Biochemist: Greasy side chains want to be buried, while polar and charged ones give up their water only for a suitable partner. How does a nanobody satisfy both on the mixed surface of the prophage CP4-57 regulatory protein from Frankiaceae?

The target sequence, possibly a single domain: MASDSSPGPQWARAEDLVSFGDVRATLGLSRQRANVIVSRRDFPAPWLTTSDGQTRLWRRAEVEVWLDEHRPGWRLP

The starting nanobody: DVQLVESGGGLVQPGGSLRLSCAASESIAGIILMAWYRQGPGEQRELVAVIASDGSTNYADSVKGRFTISRDNAKNMVYLLMSNLRPEDTAVYYCNRGFDGPWGQGTQVTVSS

Predicted complex (target, then binder):
Amino acid sequence: MASDSSPGPQWARAEDLVSFGDVRATLGLSRQRANVIVSRRDFPAPWLTTSDGQTRLWRRAEVEVWLDEHRPGWRLP
Amino acid sequence: DVQLVESGGGLVQPGGSLRLSCAASESIAGIILMAWYRQGPGEQRELVAVIASDGSTNYADSVKGRFTISRDNAKNMVYLLMSNLRPEDTAVYYCNRGFDGPWGQGTQVTVSS
């Protein structure tokens, strides 16, 4: 049984989704400040939110478009 | 560590239905997210459906209205009910508790054209 374990940075997820933690890490902001940003009306709506609000997932492509528009240079180390 | 084993794949005609099963080696009640992915011939693996521990779900646009993900915490099972199958649904389907492997062998679904 083959296993594909090639771990890397938090953004190494190959899937279409990112978490609040992923977004916060990318922005380099406190939890409070990042939460203000993801709550903006122009920020993409979460693709999935649990009923208690503790887990929020966004589509990676939508978040990356928003970042390209509002945070030029976000892809740089 | 939870081991996940996919089953229930097979050959089906277009328009048909199939239910995939994902058996977990231990309780899934505390696992926040369970997901199905698929990988078609020559394609990258793509997300199909997600179900959270509170029952919240979402789907890839390509399968909305046709596929239903569910979980049975008492049986430690996650299911994917696939309806109105199309040839483009042909793929190996994988169950995962996260988005970053490890990946099992999956279960093959083939929809004949």

Structural biologist: Every structure and every verdict on binding here is computed, not measured. Numbering runs sequentially along each chain, with no antibody scheme, and swaps are always in the binder. The starting design has no reliable docked position.

Biochemist: What does T57K, in CDR2, do?

Structural biologist: It is predicted to boost binding and becomes the current lead. The binder now settles into a pose, with Lys57 just grazing the target's Leu48. Lysine is longer than threonine and positively charged, but so faint a contact hardly explains the gain.

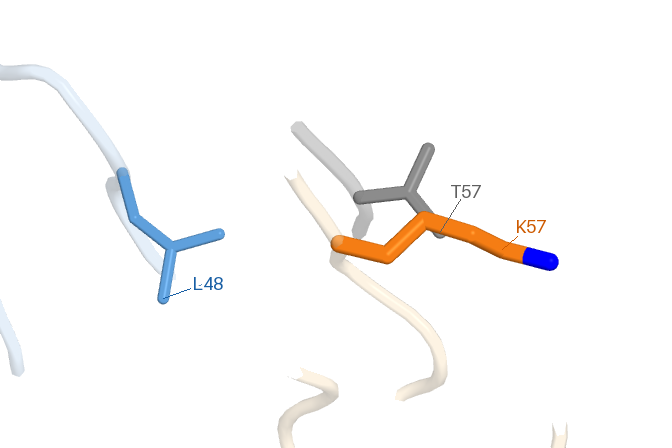
T57K beside the target's Leu48, with the old side chain gray, the new one orange and target residues blue. In every panel, a dashed line is a polar contact in that particular model; the discussion ignores those that don't recur across predictions.

Biochemist: And N58G/D100Y on top of that?

Structural biologist: The modelled interface deteriorates sharply, leaving no dependable pose. In the current lead, CDR2's Asn58 rests against the target's Trp47 and hydrogen-bonds to its backbone, while CDR3's Asp100 forms a salt bridge with the target's Arg13. Glycine has no side chain and tyrosine no charge, so either loss could be responsible.

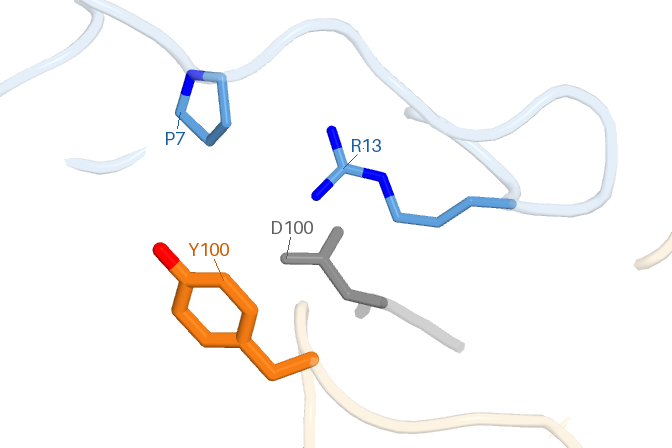
D100Y laid onto the earlier pose, near the target's Pro7 and Arg13.

Biochemist: What about S56D, in CDR2?

Structural biologist: It comes out far behind in the prediction. Ser56 skims the target from Leu48 to Ser51, and with aspartate the binder cannot be placed reliably. That stretch offers no positive partner, so shielding a carboxylate from water there is probably costly.

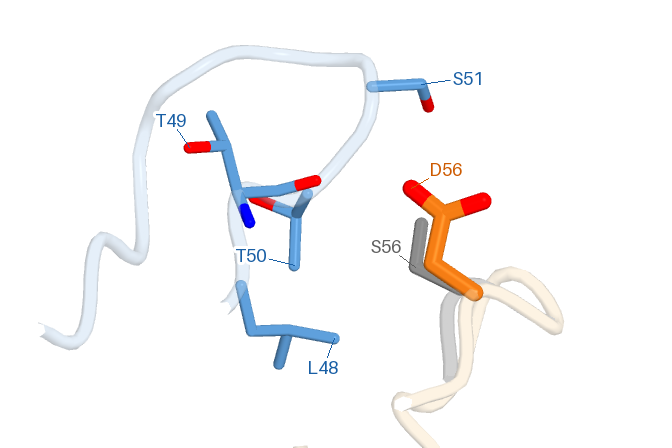
S56D laid onto the earlier pose, beside the target's Leu48, Thr49, Thr50 and Ser51.

Biochemist: How does I32S fare in CDR1?

Structural biologist: This swap is predicted to diminish binding. Ile32 brushes the target's Thr55, whereas serine keeps no consistent contact and the pose moves. Even a little hydrophobic bulk at this edge may help seat the binder.

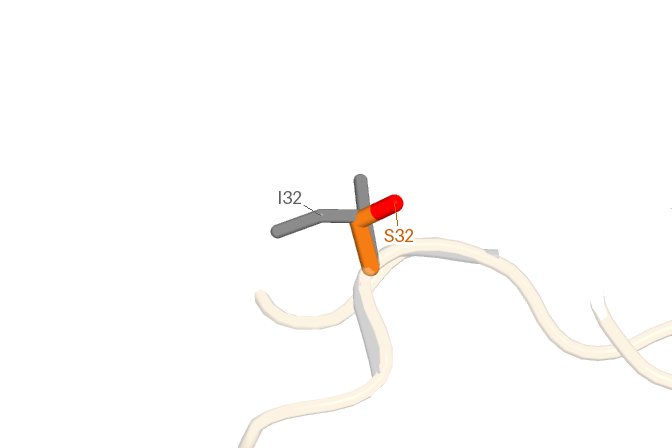
I32S with the old binder laid onto the new pose, and no target residue close enough to draw.

Biochemist: Suppose we take S56N?

Structural biologist: The prediction is essentially level, so serine stays. Asn56 turns serine's glancing contacts into a hydrogen bond to the backbone of the target's Thr49. As the pose shifts, the binder's Ile32 settles against the target's Thr55, but its Tyr37 leaves the target's Ala14, and these changes may cancel. Asparagine is about aspartate's size, which points to charge as the problem with S56D.

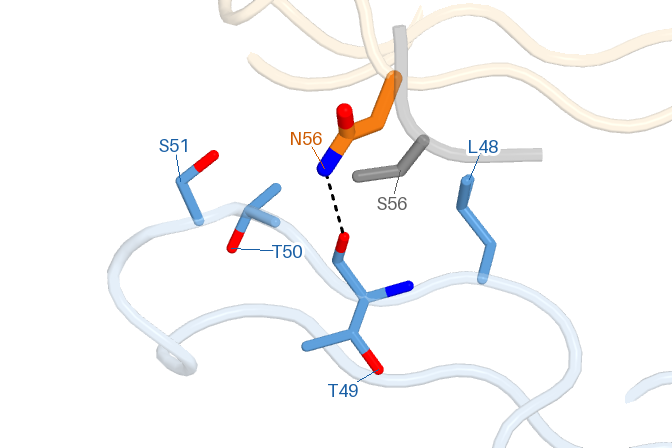
S56N beside the target's Leu48, Thr49, Thr50 and Ser51.

Biochemist: What happens with G98L/F99L in CDR3?

Structural biologist: The modelled interface improves, and this becomes the current lead. Gly98 had no stable contact, and Phe99 lay against the target's Leu17 and Leu57. Now Leu98 covers those leucines, while Leu99 lightly touches the target's Ala12 and Arg13. Leucine suits such a greasy patch, though the swaps cannot be credited separately.

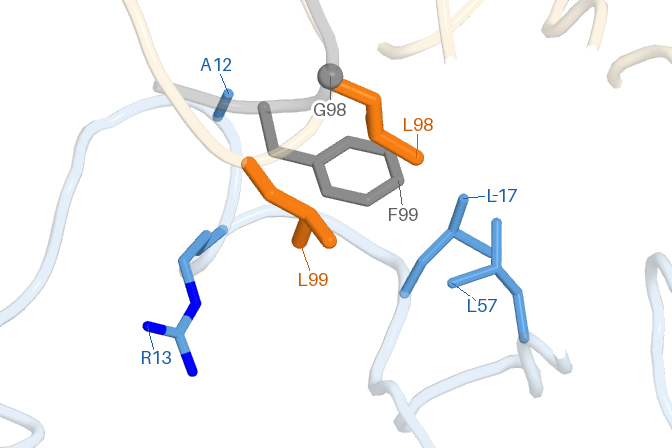
G98L/F99L with the target's Ala12, Arg13, Leu17 and Leu57.

Biochemist: And N58M by itself?

Structural biologist: It is predicted to diminish binding severely, and no credible pose survives. Methionine could in principle lie against the target's Trp47, but it lacks the amide with which asparagine can hydrogen-bond to that residue's backbone. I infer that greasy contact alone is insufficient here.

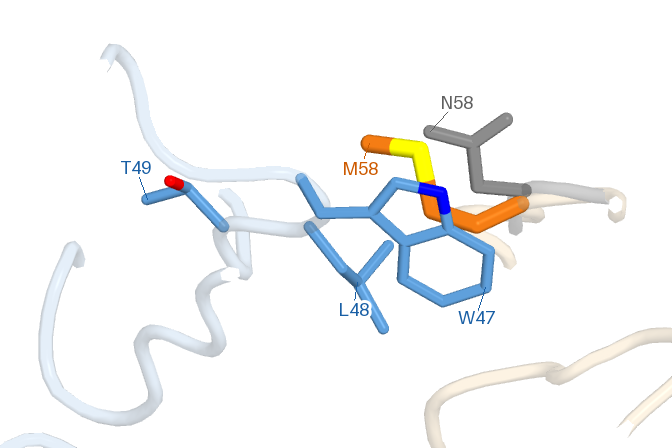
N58M laid onto the earlier pose, near the target's Trp47, Leu48 and Thr49.

Biochemist: What does V50P do in CDR2?

Structural biologist: It comes out behind in the prediction. Proline nestles against the target's Trp47 and Leu48 as valine does, and the binder's Lys64 even escapes an unfavorable approach to the target's Arg59. The contacts don't explain the result; proline may strain the binder's own strand.

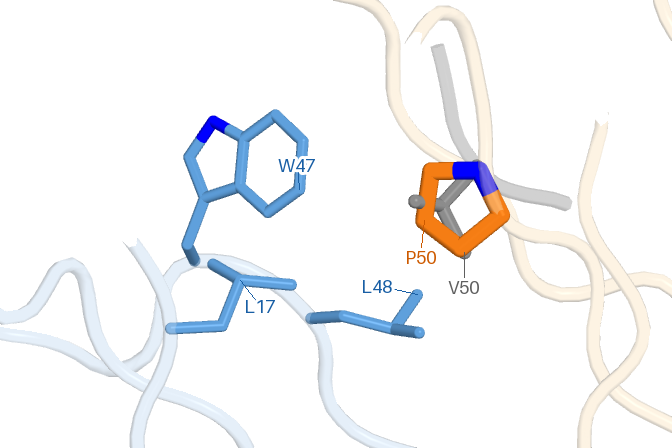
V50P with the target's Leu17, Trp47 and Leu48.

Biochemist: How about L33F/R97V, in CDR1 and CDR3?

Structural biologist: The modelled interface deteriorates. Phe33 keeps leucine's contacts with the target's Thr55 and Leu57 and also reaches its Leu48, while neither residue at binder position 97 engages the target steadily. The binder's Ser56 gains a hydrogen bond to the target's Ser51 backbone, and its Leu99 meets the target's Ala14. These added contacts leave the setback unexplained.

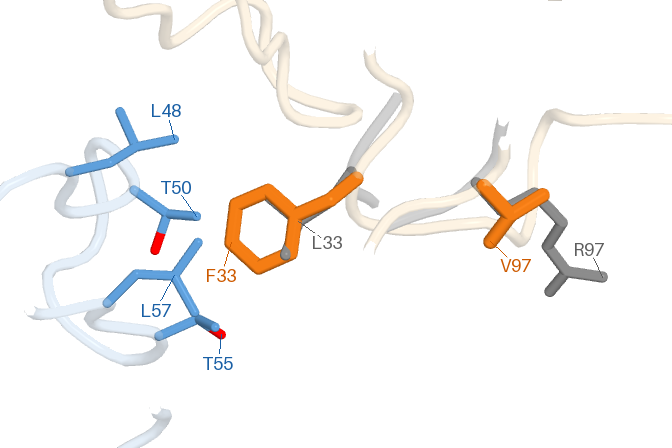
L33F/R97V with the target's Leu48, Thr50, Thr55 and Leu57.

Biochemist: And L98F?

Structural biologist: The modelled interface holds about steady, and leucine is kept. The pose adjusts, and phenylalanine covers the same Leu17 and Leu57 on the target. That patch seems to accept either hydrophobic shape without rewarding the ring.

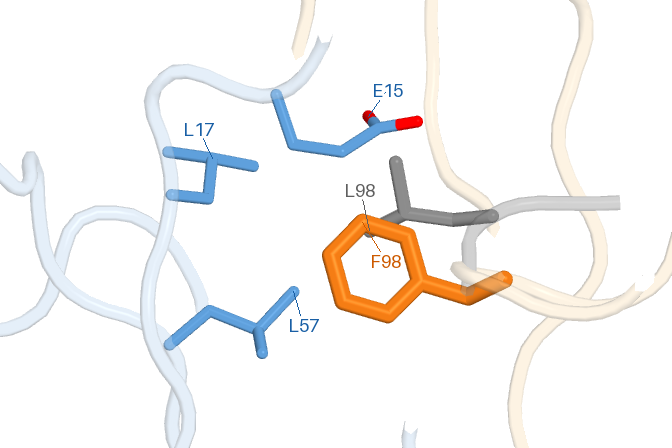
L98F near the target's Glu15, Leu17 and Leu57.

Biochemist: What comes of N58V/L99W?

Structural biologist: The pair falls far behind in the prediction, with no trustworthy pose. Valine cannot reproduce Asn58's hydrogen bond to the target's Trp47, and tryptophan adds bulk where Leu99 only grazed the target's Ala12 and Arg13. The missing amide could suffice, judging by N58M, but tryptophan may contribute.

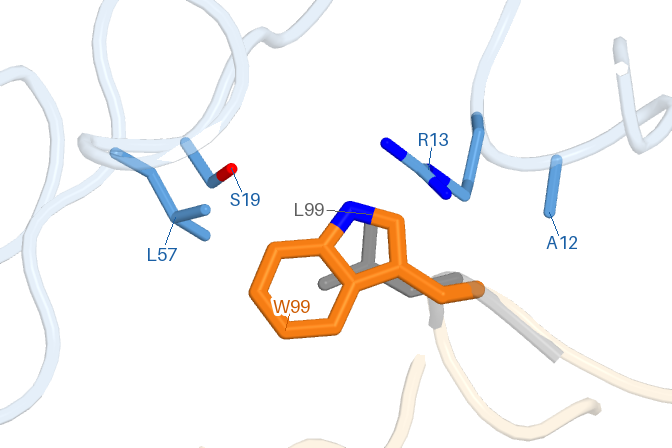
L99W laid onto the earlier pose, near the target's Ala12, Arg13, Ser19 and Leu57.

Biochemist: And the step D54N/L99W?

Structural biologist: It is predicted to diminish binding greatly, again without a settled pose. CDR2's Asp54 lies against the target's Thr50 and hydrogen-bonds to both the backbone and side chain of its Ser51. Asparagine replaces an accepting oxygen with a donor and removes the charge, which could spoil that arrangement. The bulky Trp99 is also a suspect.

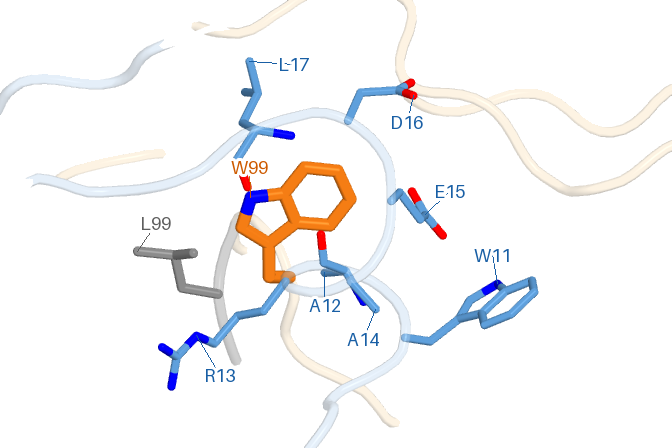
L99W laid onto the earlier pose, beside the target's Trp11 through Leu17.

Biochemist: What about N58G/L98G?

Structural biologist: The modelled interface deteriorates drastically, and the docking becomes uncertain. The binder gives up both Asn58's hold on the target's Trp47 and Leu98's cover of the target's Leu17 and Leu57. The glycines may loosen the backbone too.

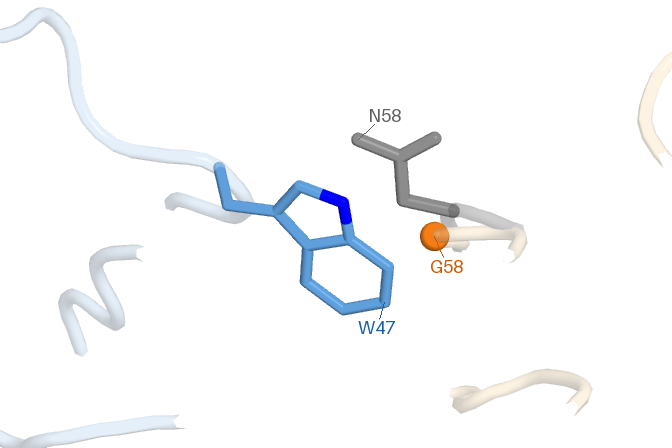
N58G laid onto the earlier pose, by the target's Trp47.

Biochemist: How does I32Y/K57T do?

Structural biologist: It lands far behind in the prediction, lacking any clear pose. In the current lead, Ile32 sits against the target's Thr55 and Lys57 brushes the target's Leu48. Tyrosine may fit that edge poorly, and threonine undoes an earlier gain, so the blame cannot be divided.

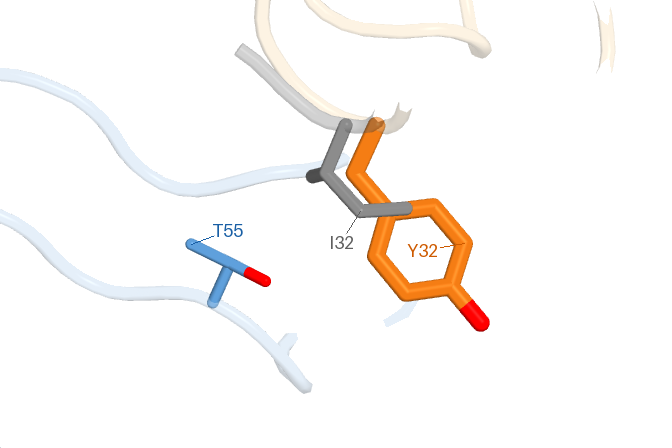
I32Y beside the target's Thr55.

Biochemist: And D54S/L99F?

Structural biologist: Predicted binding is much diminished, and no convincing pose emerges. Serine is short and neutral, so it may miss Asp54's hydrogen bonds to the target's Ser51. Phenylalanine replaces Leu99, which only skimmed the target's Ala12 and Arg13. Earlier designs docked with Phe99, making the lost aspartate the likelier cause.

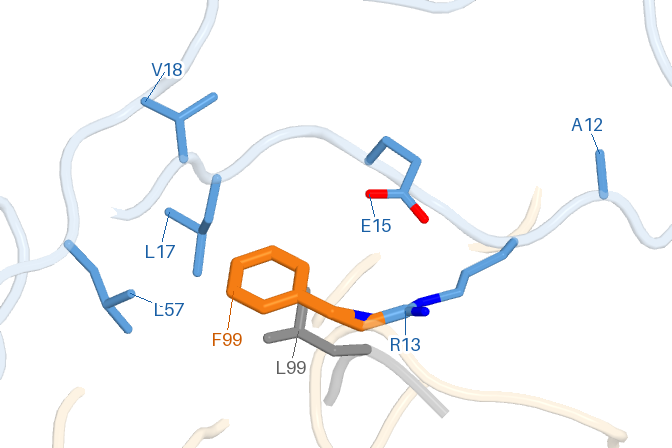
L99F near the target's Ala12, Arg13, Glu15, Leu17, Val18 and Leu57.

Biochemist: What does S56I/L99F give?

Structural biologist: It comes out ahead in the prediction and becomes the current lead. Ile56 presses against the target's Leu48, which serine only brushed, and Phe99 leaves the target's Ala12 and Arg13 for its Leu17. The pose shifts, bringing the binder's framework Leu47 against the target's Glu15. Both swaps plausibly bury hydrophobic surface, though neither is isolated. This also strengthens the suspicion against D54S.

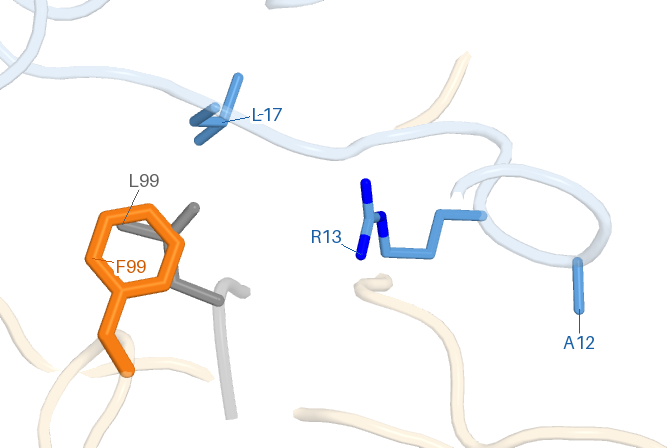
L99F with the target's Ala12, Arg13 and Leu17.

Biochemist: What happens with I56A/L98A?

Structural biologist: The modelled interface deteriorates markedly. Ala56 merely skims the target's Leu48, Thr49 and Thr50, and Ala98 loses leucine's contact with the target's Leu57. The binder's Leu47 also parts from the target's Glu15. Methyl groups seem too short to fill these spaces.

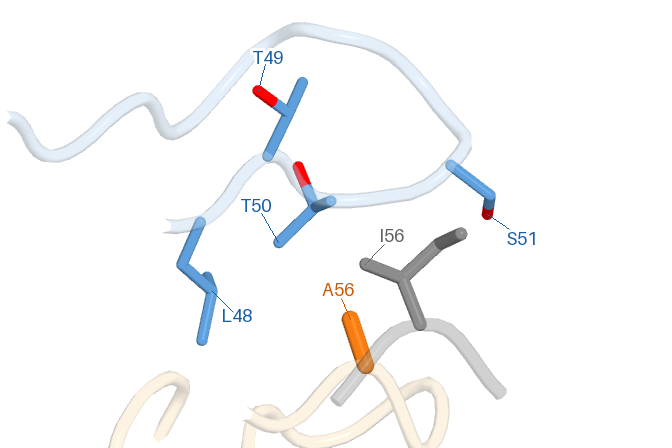
I56A beside the target's Leu48, Thr49, Thr50 and Ser51.

Biochemist: And L33Y alone?

Structural biologist: This swap is predicted to diminish binding substantially. Tyrosine still meets the target's Thr55 and Leu57, but the pose moves and the binder's Leu47 loses the target's Glu15. A ring may be too bulky here, which would also fit the L33F/R97V result.

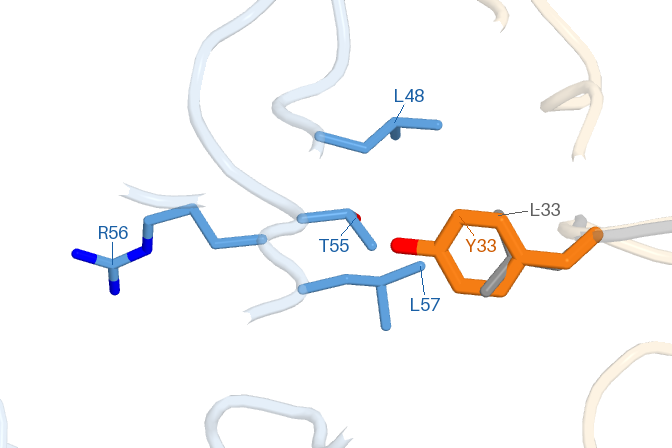
L33Y with the old binder laid onto the new pose, near the target's Leu48, Thr55, Arg56 and Leu57.

Biochemist: How about I56A/K57T?

Structural biologist: It comes out behind in the prediction. Ala56 still rests on the target's Leu48 and Thr57 grazes it as lysine did, so the contacts offer little explanation. Smaller side chains may bury less surface. The drop is milder than with I56A/L98A, hinting that Leu98 matters.

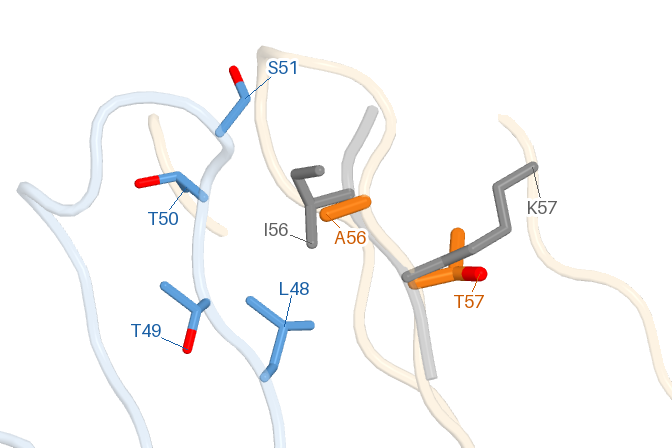
I56A/K57T beside the target's Leu48, Thr49, Thr50 and Ser51.

Biochemist: Which design is best overall?

Structural biologist: The one from the S56I/L99F step. It carries S56I, T57K and G98L, with the original Phe99 restored. It comes out far ahead of the start in the prediction, although confidence in its interface is only moderate.

Its sequence: DVQLVESGGGLVQPGGSLRLSCAASESIAGIILMAWYRQGPGEQRELVAVIASDGIKNYADSVKGRFTISRDNAKNMVYLLMSNLRPEDTAVYYCNRLFDGPWGQGTQVTVSS

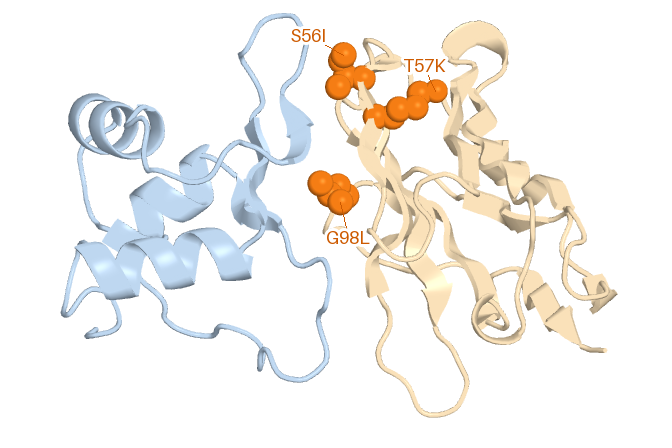
The final complex, with the target pale blue, the binder pale orange and side chains that differ from the start as orange spheres.

Biochemist: So what does this target want from a binder?

Structural biologist: The predictions favor hydrophobic cover for its strands, held by well-placed polar groups. The binder's Val50 and Ile56 cover the target's Leu48, with Val50 also on its Trp47. The binder's Leu33 and Leu98 meet the target's Leu57, and its Leu47 and Phe99 meet the target's Leu17. Isoleucine is favored at binder position 32, and lysine at 57 for unclear reasons.

The clearest polar requirement is the binder's Asn58, bonded to the target's Trp47 backbone. Its Asp54, bonded to the target's Ser51, also looks worth keeping, though it was only changed in pairs. In the framework, Ala60 and Asp61 engage the target's Glu15, and Asp61 forms a salt bridge with the target's Arg59. Like charges remain close there, the binder's Asp61 to Glu15 and its Lys64 to Arg59.

On the binder, the predictions argue against losing the amide at 58, and against aspartate at 56, serine at 32, proline at 50 or tyrosine at 33. Less certainly, they disfavor tryptophan at 99 and trimming the hydrophobic side chains at 56 and 98.